# Side-chain substitutions in a nanobody against ribosomal protein bL28

Target, large ribosomal subunit protein bL28: MSRKCEFCGKEPHVGNNVSHANNKTKRLWYPNLQTVRHMDKSGAVRRVKACTRCIRTGLVVKPA

Starting nanobody (VHH): QVQLQESGGGLVQAGGSLRLSCAASGRTSNIFMYGWYRQAPGKERELVATIASYGPTNYADSVRGRFTIARDNAKNTVYLQMNSLNPEDTAVYYCNAVSYDRHSGRDYDYWGQGTQVTVSS

The two are predicted to dock like this:
Amino acid sequence: MSRKCEFCGKEPHVGNNVSHANNKTKRLWYPNLQTVRHMDKSGAVRRVKACTRCIRTGLVVKPA
Amino acid sequence: QVQLQESGGGLVQAGGSLRLSCAASGRTSNIFMYGWYRQAPGKERELVATIASYGPTNYADSVRGRFTIARDNAKNTVYLQMNSLNPEDTAVYYCNAVSYDRHSGRDYDYWGQGTQVTVSS
Repeated sequence: MSRKCEFCGKEPHVGNNVSHANNKTKRLWYPNLQTVRHMDKSGAVRRVKACTRCIRTGLVVKPA
Repeated sequence: QVQLQESGGGLVQAGGSLRLSCAASGRTSNIFMYGWYRQAPGKERELVATIASYGPTNYADSVRGRFTIARDNAKNTVYLQMNSLNPEDTAVYYCNAVSYDRHSGRDYDYWGQGTQVTVSS
């Protein structure tokens, strides 16, 4: 399952510290993604994952 | 780390058109959103249009149907096509780029210096 913003592609950073000798320092960076209802141009409503920036800038159209 | 240079502003008569350009340079690979904002004298800066990496766009109600934001990824350039201009569109227009830093998890905003658009009646 993709943990990406469906509008801009922002995703968690996984495996960032794999090149270090000790994997216990692995760190996950989660974008501020939220699952929200989005109404597309046809009027269909579906749940989408979107970063807070895309929500605040109006790329997510909330159903009425 | 990102420099933005606007161009294409100027004086135009009402009903006319202009195309603004914004060339991005520097560390552009993490930019996930471009936007155009404008600020008229005595007013707050307002969002005009945005475009996200996967292509979706949004527009302020006051410009919807008249303005079009577009991106040329090969040139790291974003455009604002402005049609059917009226005097209320007079403002300084600013290009905005937003990057995501994977190490800090933070968004960073970059702004151009602005380009003046003046629409005469």

The site combines a target loop running from Lys4 to Lys10, a helix carrying Arg53, Cys54 and Thr57, and nearby loop residues including His13, Trp29, Gly58 and Leu59. Numbering is sequential along each chain and follows no antibody scheme. All structures and binding effects here are model predictions, not experimental findings.

Each candidate makes substitutions in the nanobody and is compared with the working design, the best so far, which is initially the starting sequence.

## The target helix and its surroundings

The first candidate changes Ser104 to Arg and Asp109 to Ile in CDR3. Ser104 has no steady contact, while Asp109 forms a salt bridge with target Arg53. Next to the working design, this candidate is predicted to bind far worse, and the model cannot place it reliably. Removing an acid and adding a base probably suits this positively charged surface poorly.

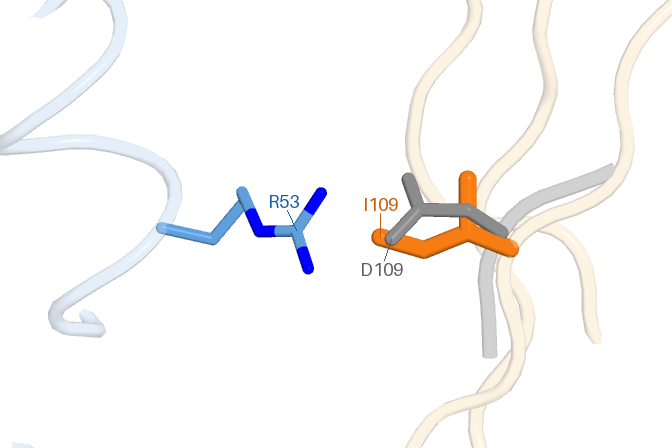
Asp109 to Ile, overlaid on the earlier pose near target Arg53, with the old side chain gray, the new one orange and target residues blue. In every panel, a dashed line is a polar contact in that particular model; the text counts only contacts that most of the models share.

The next changes Met33 to Tyr in CDR1 and Gly55 to Trp in CDR2. Met33 rests against target Arg53, Cys54 and Thr57, and Gly55 grazes target Phe7. The expected effect is much weaker binding, with no dependable pose. A rigid ring may not fit where methionine follows the helix, though tryptophan could equally disturb the CDR2 turn.

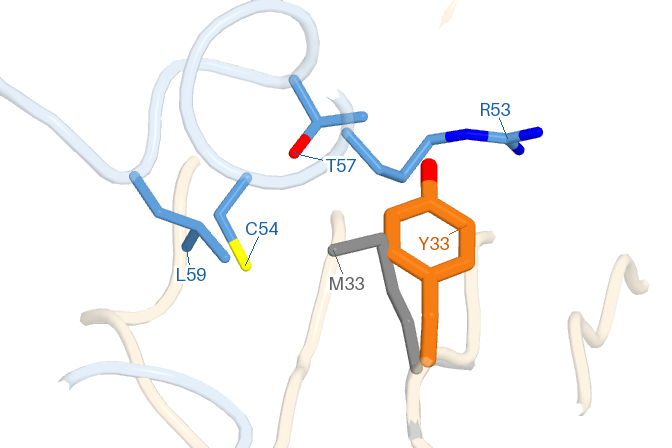
Met33 to Tyr, overlaid on the earlier pose beside target Arg53, Cys54, Thr57 and Leu59.

## CDR2 and the loop around target Phe7

Thr50 to His is paired with Tyr54 to Met. Thr50 touches target Thr57; Tyr54 lies along target Glu6 to Gly9, with a backbone-to-backbone hydrogen bond to Phe7. The result is a predicted loss of affinity. The binding geometry is uncertain, but histidine may crowd the helix, or methionine may cover the loop less well.

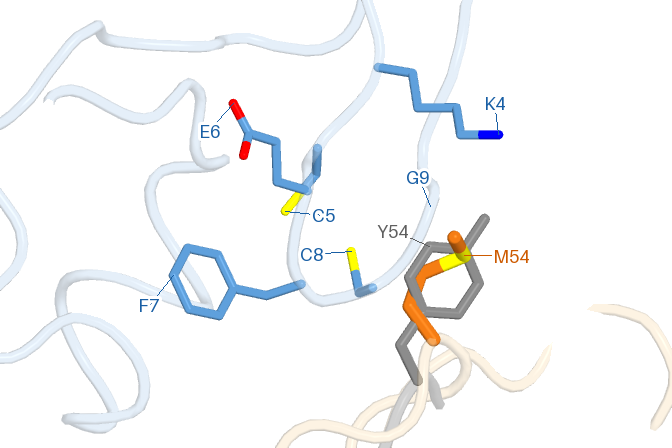
Tyr54 to Met, with target Lys4 through Gly9.

Another candidate combines Ser53 to Trp with Tyr54 to Asn. Ser53 hydrogen-bonds to the backbone of target Cys8, beside the stretch Tyr54 covers. The pair pushes predicted binding sharply downward and leaves the pose unresolved. Losing a small hydroxyl and a broad ring together plausibly loosens the hold on this loop.

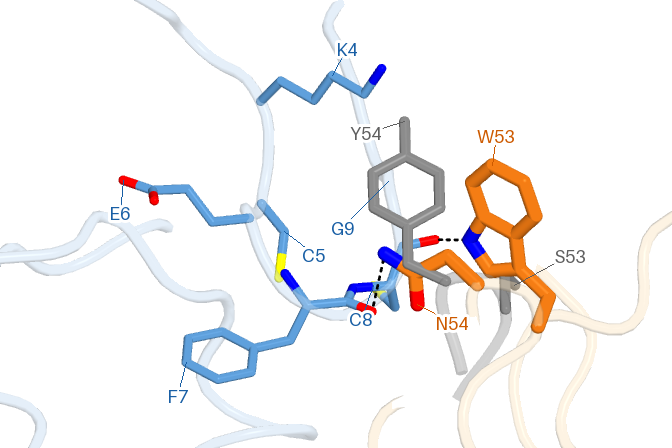
Tyr54 to Asn and Ser53 to Trp, with target Lys4 through Gly9.

Ala52 to Phe comes with Ser53 to Ile. Ala52 sits against target Phe7 and Cys8, next to the Ser53 hydrogen bond. In the model, this candidate binds far worse than the working design and finds no convincing position. Both side chains grow where space is probably tight, and isoleucine lacks serine's hydroxyl.

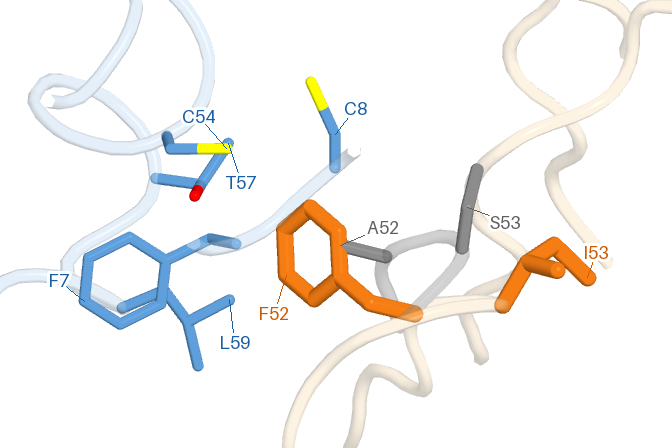
Ala52 to Phe and Ser53 to Ile, with target Phe7, Cys8, Cys54, Thr57 and Leu59.

Tyr54 to Met returns, now with Arg102 to Ser in CDR3. Tyr54 covers the target loop, while Arg102 forms a salt bridge with target Glu11 and touches His13. Binding is expected to stay about the same, so the working design stands. Met54 contacts target Lys4 and Phe7 to Gly9 without the backbone hydrogen bond, and Ser102 keeps only His13. Unless the effects cancel, methionine is tolerated and the salt bridge adds little, which makes His50 the likelier cause of the earlier loss.

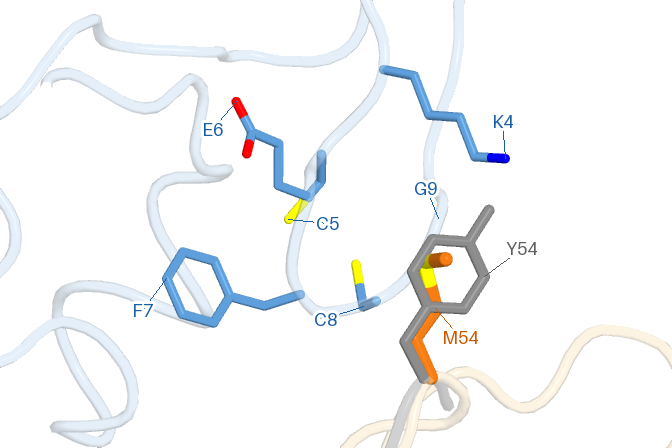
Tyr54 to Met, beside target Lys4 through Gly9.

Next, Tyr54 to Trp accompanies Asn58 to Phe. Tyr54 lies on the Phe7 loop; Asn58 hydrogen-bonds to the backbone of target Thr57 and touches Gly58 and Leu59. Predicted affinity shows a large loss, and no reliable complex emerges. Either larger ring could be hard to accommodate.

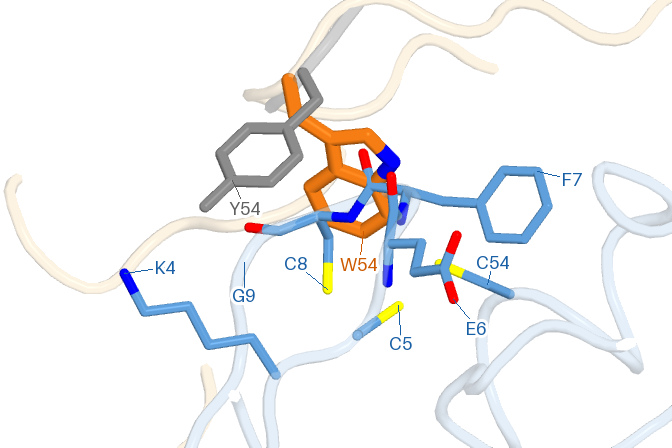
Tyr54 to Trp, overlaid on the earlier pose with target Lys4 through Gly9 and Cys54.

## The flanks near target Gly58 and His13

Asn58 to Lys is combined with Arg102 to Tyr, replacing the residues that bond to the target's Thr57 backbone and Glu11. The pair moves predicted binding upward and becomes the working design. Lys58 touches only target Gly58, and Tyr102 lies against target His13. Both polar links disappear, so the contacts do not readily explain the gain. An aromatic ring may suit His13, but neither substitution is isolated.

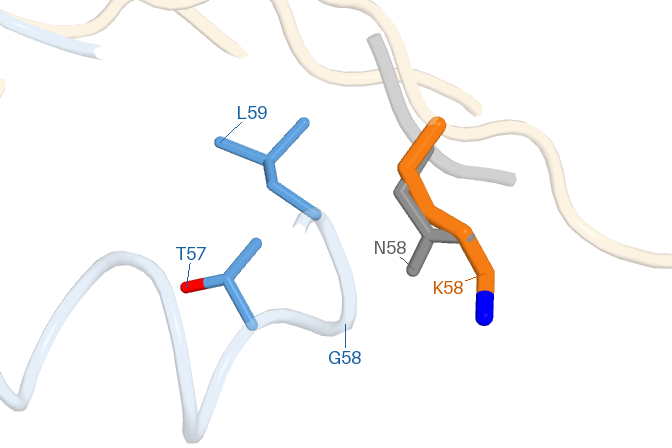
Asn58 to Lys, with target Thr57, Gly58 and Leu59.

The following candidate makes Tyr54 to Ile and Tyr100 to His. In the working design, Tyr54 spans target Lys4 and Glu6 to Gly9, and Tyr100 in CDR3 touches target Lys10. By comparison, the candidate is predicted to bind worse. His100 adds target Trp29, but Ile54 covers only Phe7 to Gly9 and loses the backbone hydrogen bond. Binder Met33, Ala52 and Ser53 also lose packing, suggesting a looser fit overall.

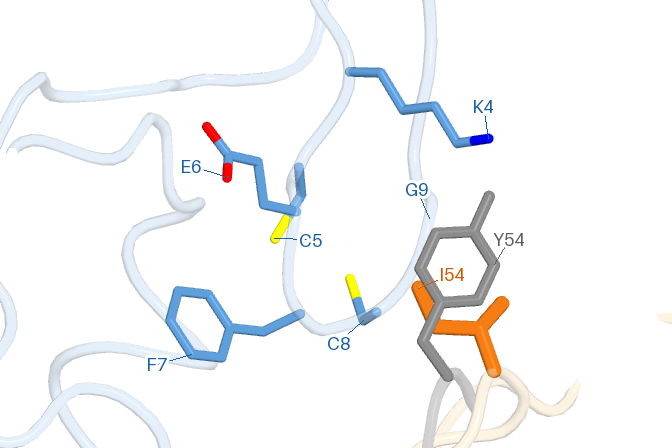
Tyr54 to Ile, with target Lys4 through Gly9.

Lys58 to Tyr is tested with Val98 to Ala. Lys58 touches target Gly58, and Val98 in CDR3 rests on target Arg53. Weaker binding is the expected result. Tyr58 spreads over target Thr57 to Leu59, but Ala98 hardly reaches Arg53, and binder Thr50 loses target Thr57. Extra contact at the edge apparently does not offset thinner packing on the helix.

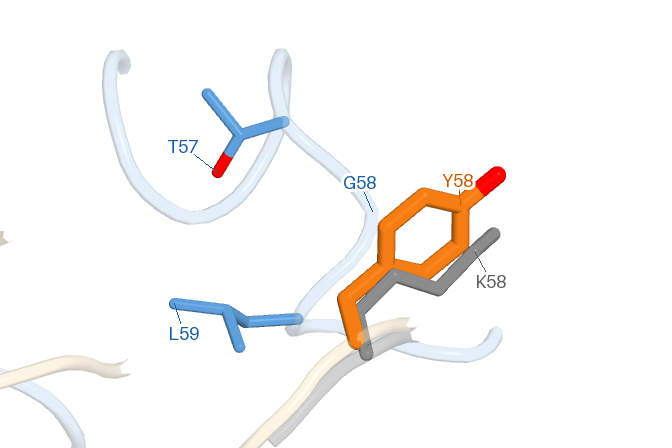
Lys58 to Tyr, with target Thr57, Gly58 and Leu59.

## CDR1 and its neighboring loops

Phe32 to His accompanies Tyr102 to Ile. Phe32 in CDR1 contacts target Cys8, Lys10 and Arg53, and Tyr102 contacts target His13. The model gives an affinity loss. Ile102 retains His13, but His32 no longer reaches Arg53, and binder Met33 loses target Thr57. The smaller, more polar ring may bridge loop and helix less well, although Ile102 could contribute.

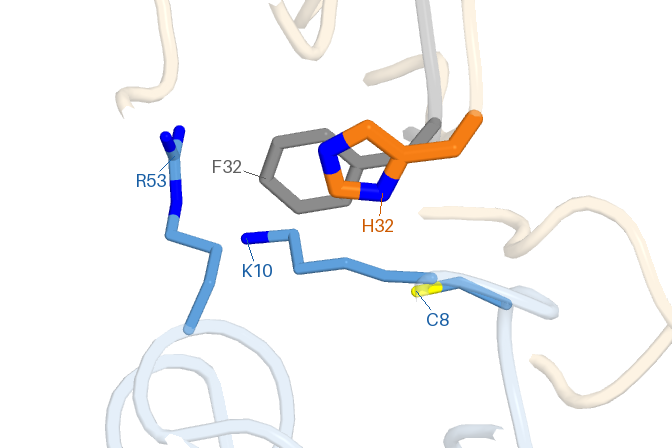
Phe32 to His, with target Cys8, Lys10 and Arg53.

Met33 to Trp is paired with Pro56 to Ile. Met33 lies on the target helix, and Pro56 in CDR2 touches target Phe7. Together they drive computed binding steeply downward, without a trustworthy pose. Tryptophan may be too bulky for the helix face, and replacing proline may also alter the turn.

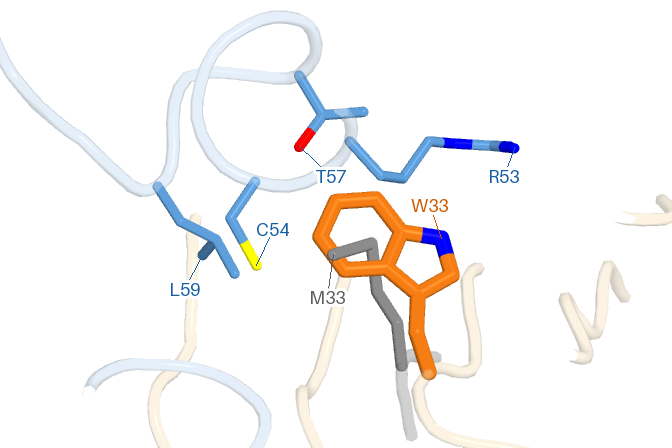
Met33 to Trp, with target Arg53, Cys54, Thr57 and Leu59.

Met33 to Leu then comes with Tyr100 to Arg, replacing contacts with the target helix and target Lys10, respectively. Relative to the working design, predicted binding is far worse, and the placement is uncertain. Arginine could be repelled by Lys10. Leucine, though similar to methionine in size, is branched and may fit differently.

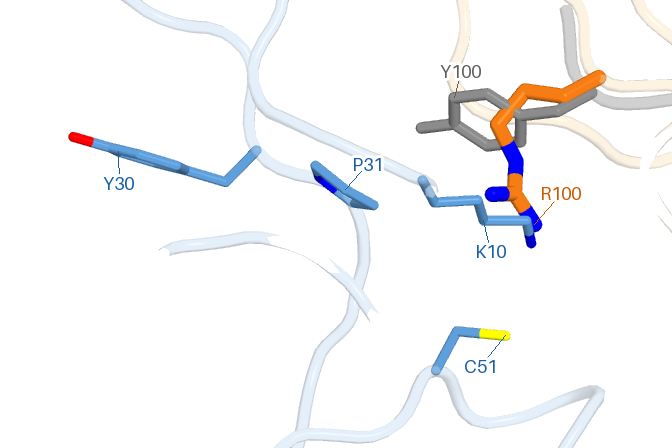
Tyr100 to Arg, overlaid on the earlier pose with target Lys10, Tyr30, Pro31 and Cys51.

## The surfaces at target Phe7 and Trp29

The next candidate makes Ala52 to Thr and Tyr100 to Ile. Ala52 touches target Phe7 and Cys8, and Tyr100 touches target Lys10. Binding is expected to strengthen, and this becomes the working design, retaining Lys58 and Tyr102.

Thr52 keeps alanine's contacts and adds a hydrogen bond to the target Phe7 backbone. Ile100 packs against target Trp29 instead of Lys10, and Tyr102 now reaches Trp29 too. Binder Tyr54 trades its backbone bond with Phe7 for a hydrogen bond to target Lys4, Lys58 gains target Leu59, and Ser53 loses its packing against target Cys8. Both the compact hydroxyl and the hydrophobic cover on Trp29 are plausible contributors.

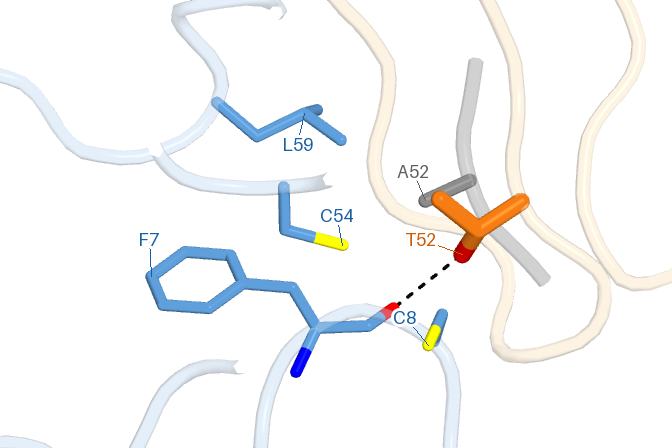
Ala52 to Thr, with target Phe7, Cys8, Cys54 and Leu59.

Ile100 to Tyr and Tyr102 to Arg restore the starting CDR3. Both outgoing residues touch target Trp29, and Tyr102 also touches His13. The outcome is a predicted affinity loss. Tyr100 returns to target Lys10, while Arg102 regains the Glu11 salt bridge and makes a backbone hydrogen bond with His13. Neither packs against Trp29, and binder Tyr54 loses packing on target Lys4. With Thr52 and Lys58 unchanged, the model favors the Ile100 and Tyr102 pair, probably because covering Trp29 outweighs these polar links.

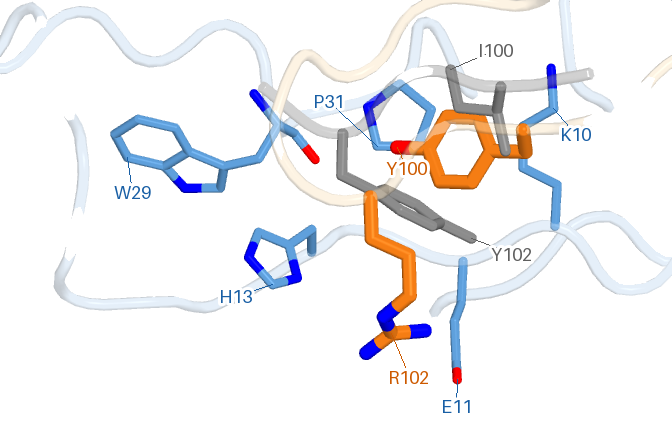
Ile100 to Tyr and Tyr102 to Arg, with target Lys10, Glu11, His13, Trp29 and Pro31.

Pro56 to Arg is combined with Tyr102 to Thr. Pro56 rests on target Phe7, and Tyr102 on target His13 and Trp29. The substitutions push modelled binding downward. Arg56 keeps Phe7 and bonds to the target Glu6 backbone, but approaches the like charge of target Arg46. Thr102 only brushes its neighbors, and binder Tyr54 exchanges target Lys4 for Glu6. Repulsion and lost aromatic packing may both matter.

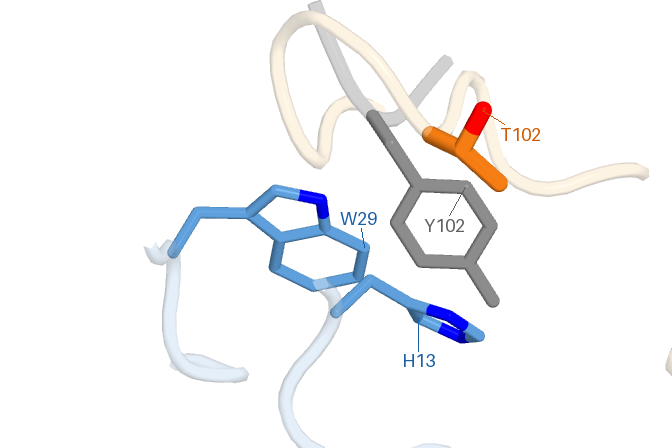
Tyr102 to Thr, with target His13 and Trp29.

Pro56 to Gly comes with binder Thr57 to Phe. Pro56 touches target Phe7, while Thr57 grazes target Leu59. Predicted binding is about equal to that of the working design, which is retained. Gly56 swaps packing for a backbone-to-backbone hydrogen bond with Phe7, and Phe57 remains marginal. Binder Tyr54 gains target Glu6 as Lys58 loses target Leu59, so the exchanges may balance.

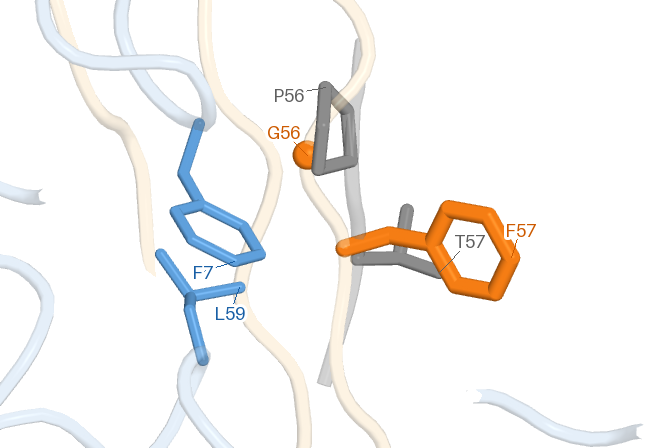
Pro56 to Gly and binder Thr57 to Phe, with target Phe7 and Leu59.

Tyr102 to Gly is paired with Gly105 to Asp. Tyr102 covers target His13 and Trp29, which Gly105 only skims at Trp29. Binding is expected to weaken. Both new residues make just glancing contacts, and binder Ile100 also loses Trp29. The tyrosine ring may help hold this patch together, though Asp105 could share responsibility.

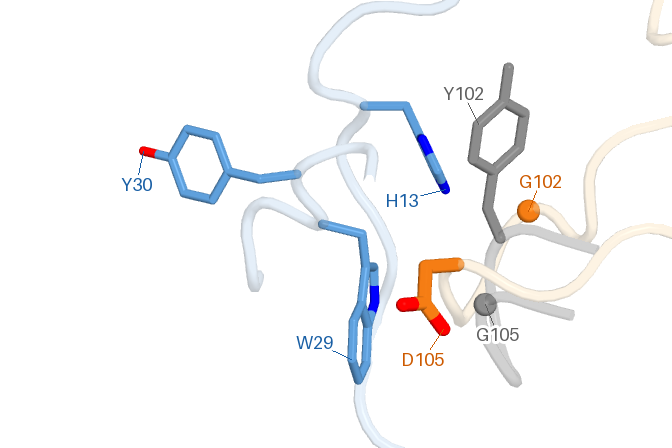
Tyr102 to Gly and Gly105 to Asp, with target His13, Trp29 and Tyr30.

## The resulting interface

The best design overall carries Ala52 to Thr, Asn58 to Lys, Tyr100 to Ile and Arg102 to Tyr. It is predicted to bind far better than the starting nanobody, with moderate confidence in the modelled interface.

Final sequence: QVQLQESGGGLVQAGGSLRLSCAASGRTSNIFMYGWYRQAPGKERELVATITSYGPTKYADSVRGRFTIARDNAKNTVYLQMNSLNPEDTAVYYCNAVSIDYHSGRDYDYWGQGTQVTVSS

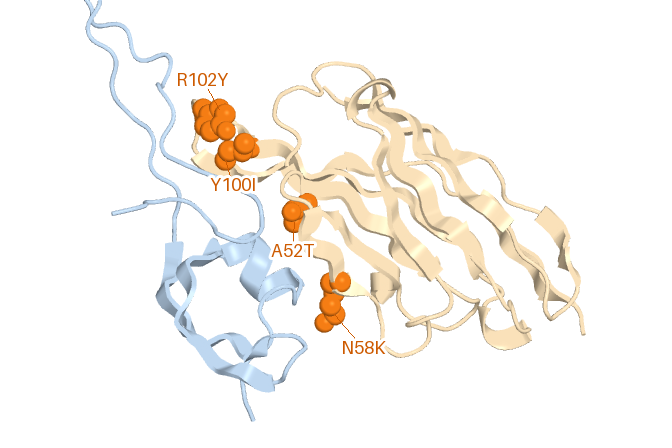
The final complex, with the target pale blue, the binder pale orange and side chains that differ from the start as orange spheres.

Because substitutions come in pairs, preferences at single positions remain inferences. Along the target helix, the predictions favor keeping the binder's aromatic Phe32, flexible Met33, and compact Thr50 and Val98, with acidic Asp107 and Asp109 meeting target Arg53 and Asp107 also meeting Lys10. Against the Phe7 loop, they favor small hydroxyl side chains at binder positions 52 and 53 and tyrosine at 54, where methionine appears tolerable. At target Trp29 and His13, they favor hydrophobic Ile100 beside aromatic Tyr102 over a salt bridge to Glu11. Lysine suits the edge at binder position 58, and positions 56 and 57 show some latitude.

The predictions disfavor bulky rings at binder positions 33, 50, 52, 53 and 55, arginine near target Lys10 or Arg46, removal of the acid at 109, and smaller side chains that uncover target Arg53 or Trp29.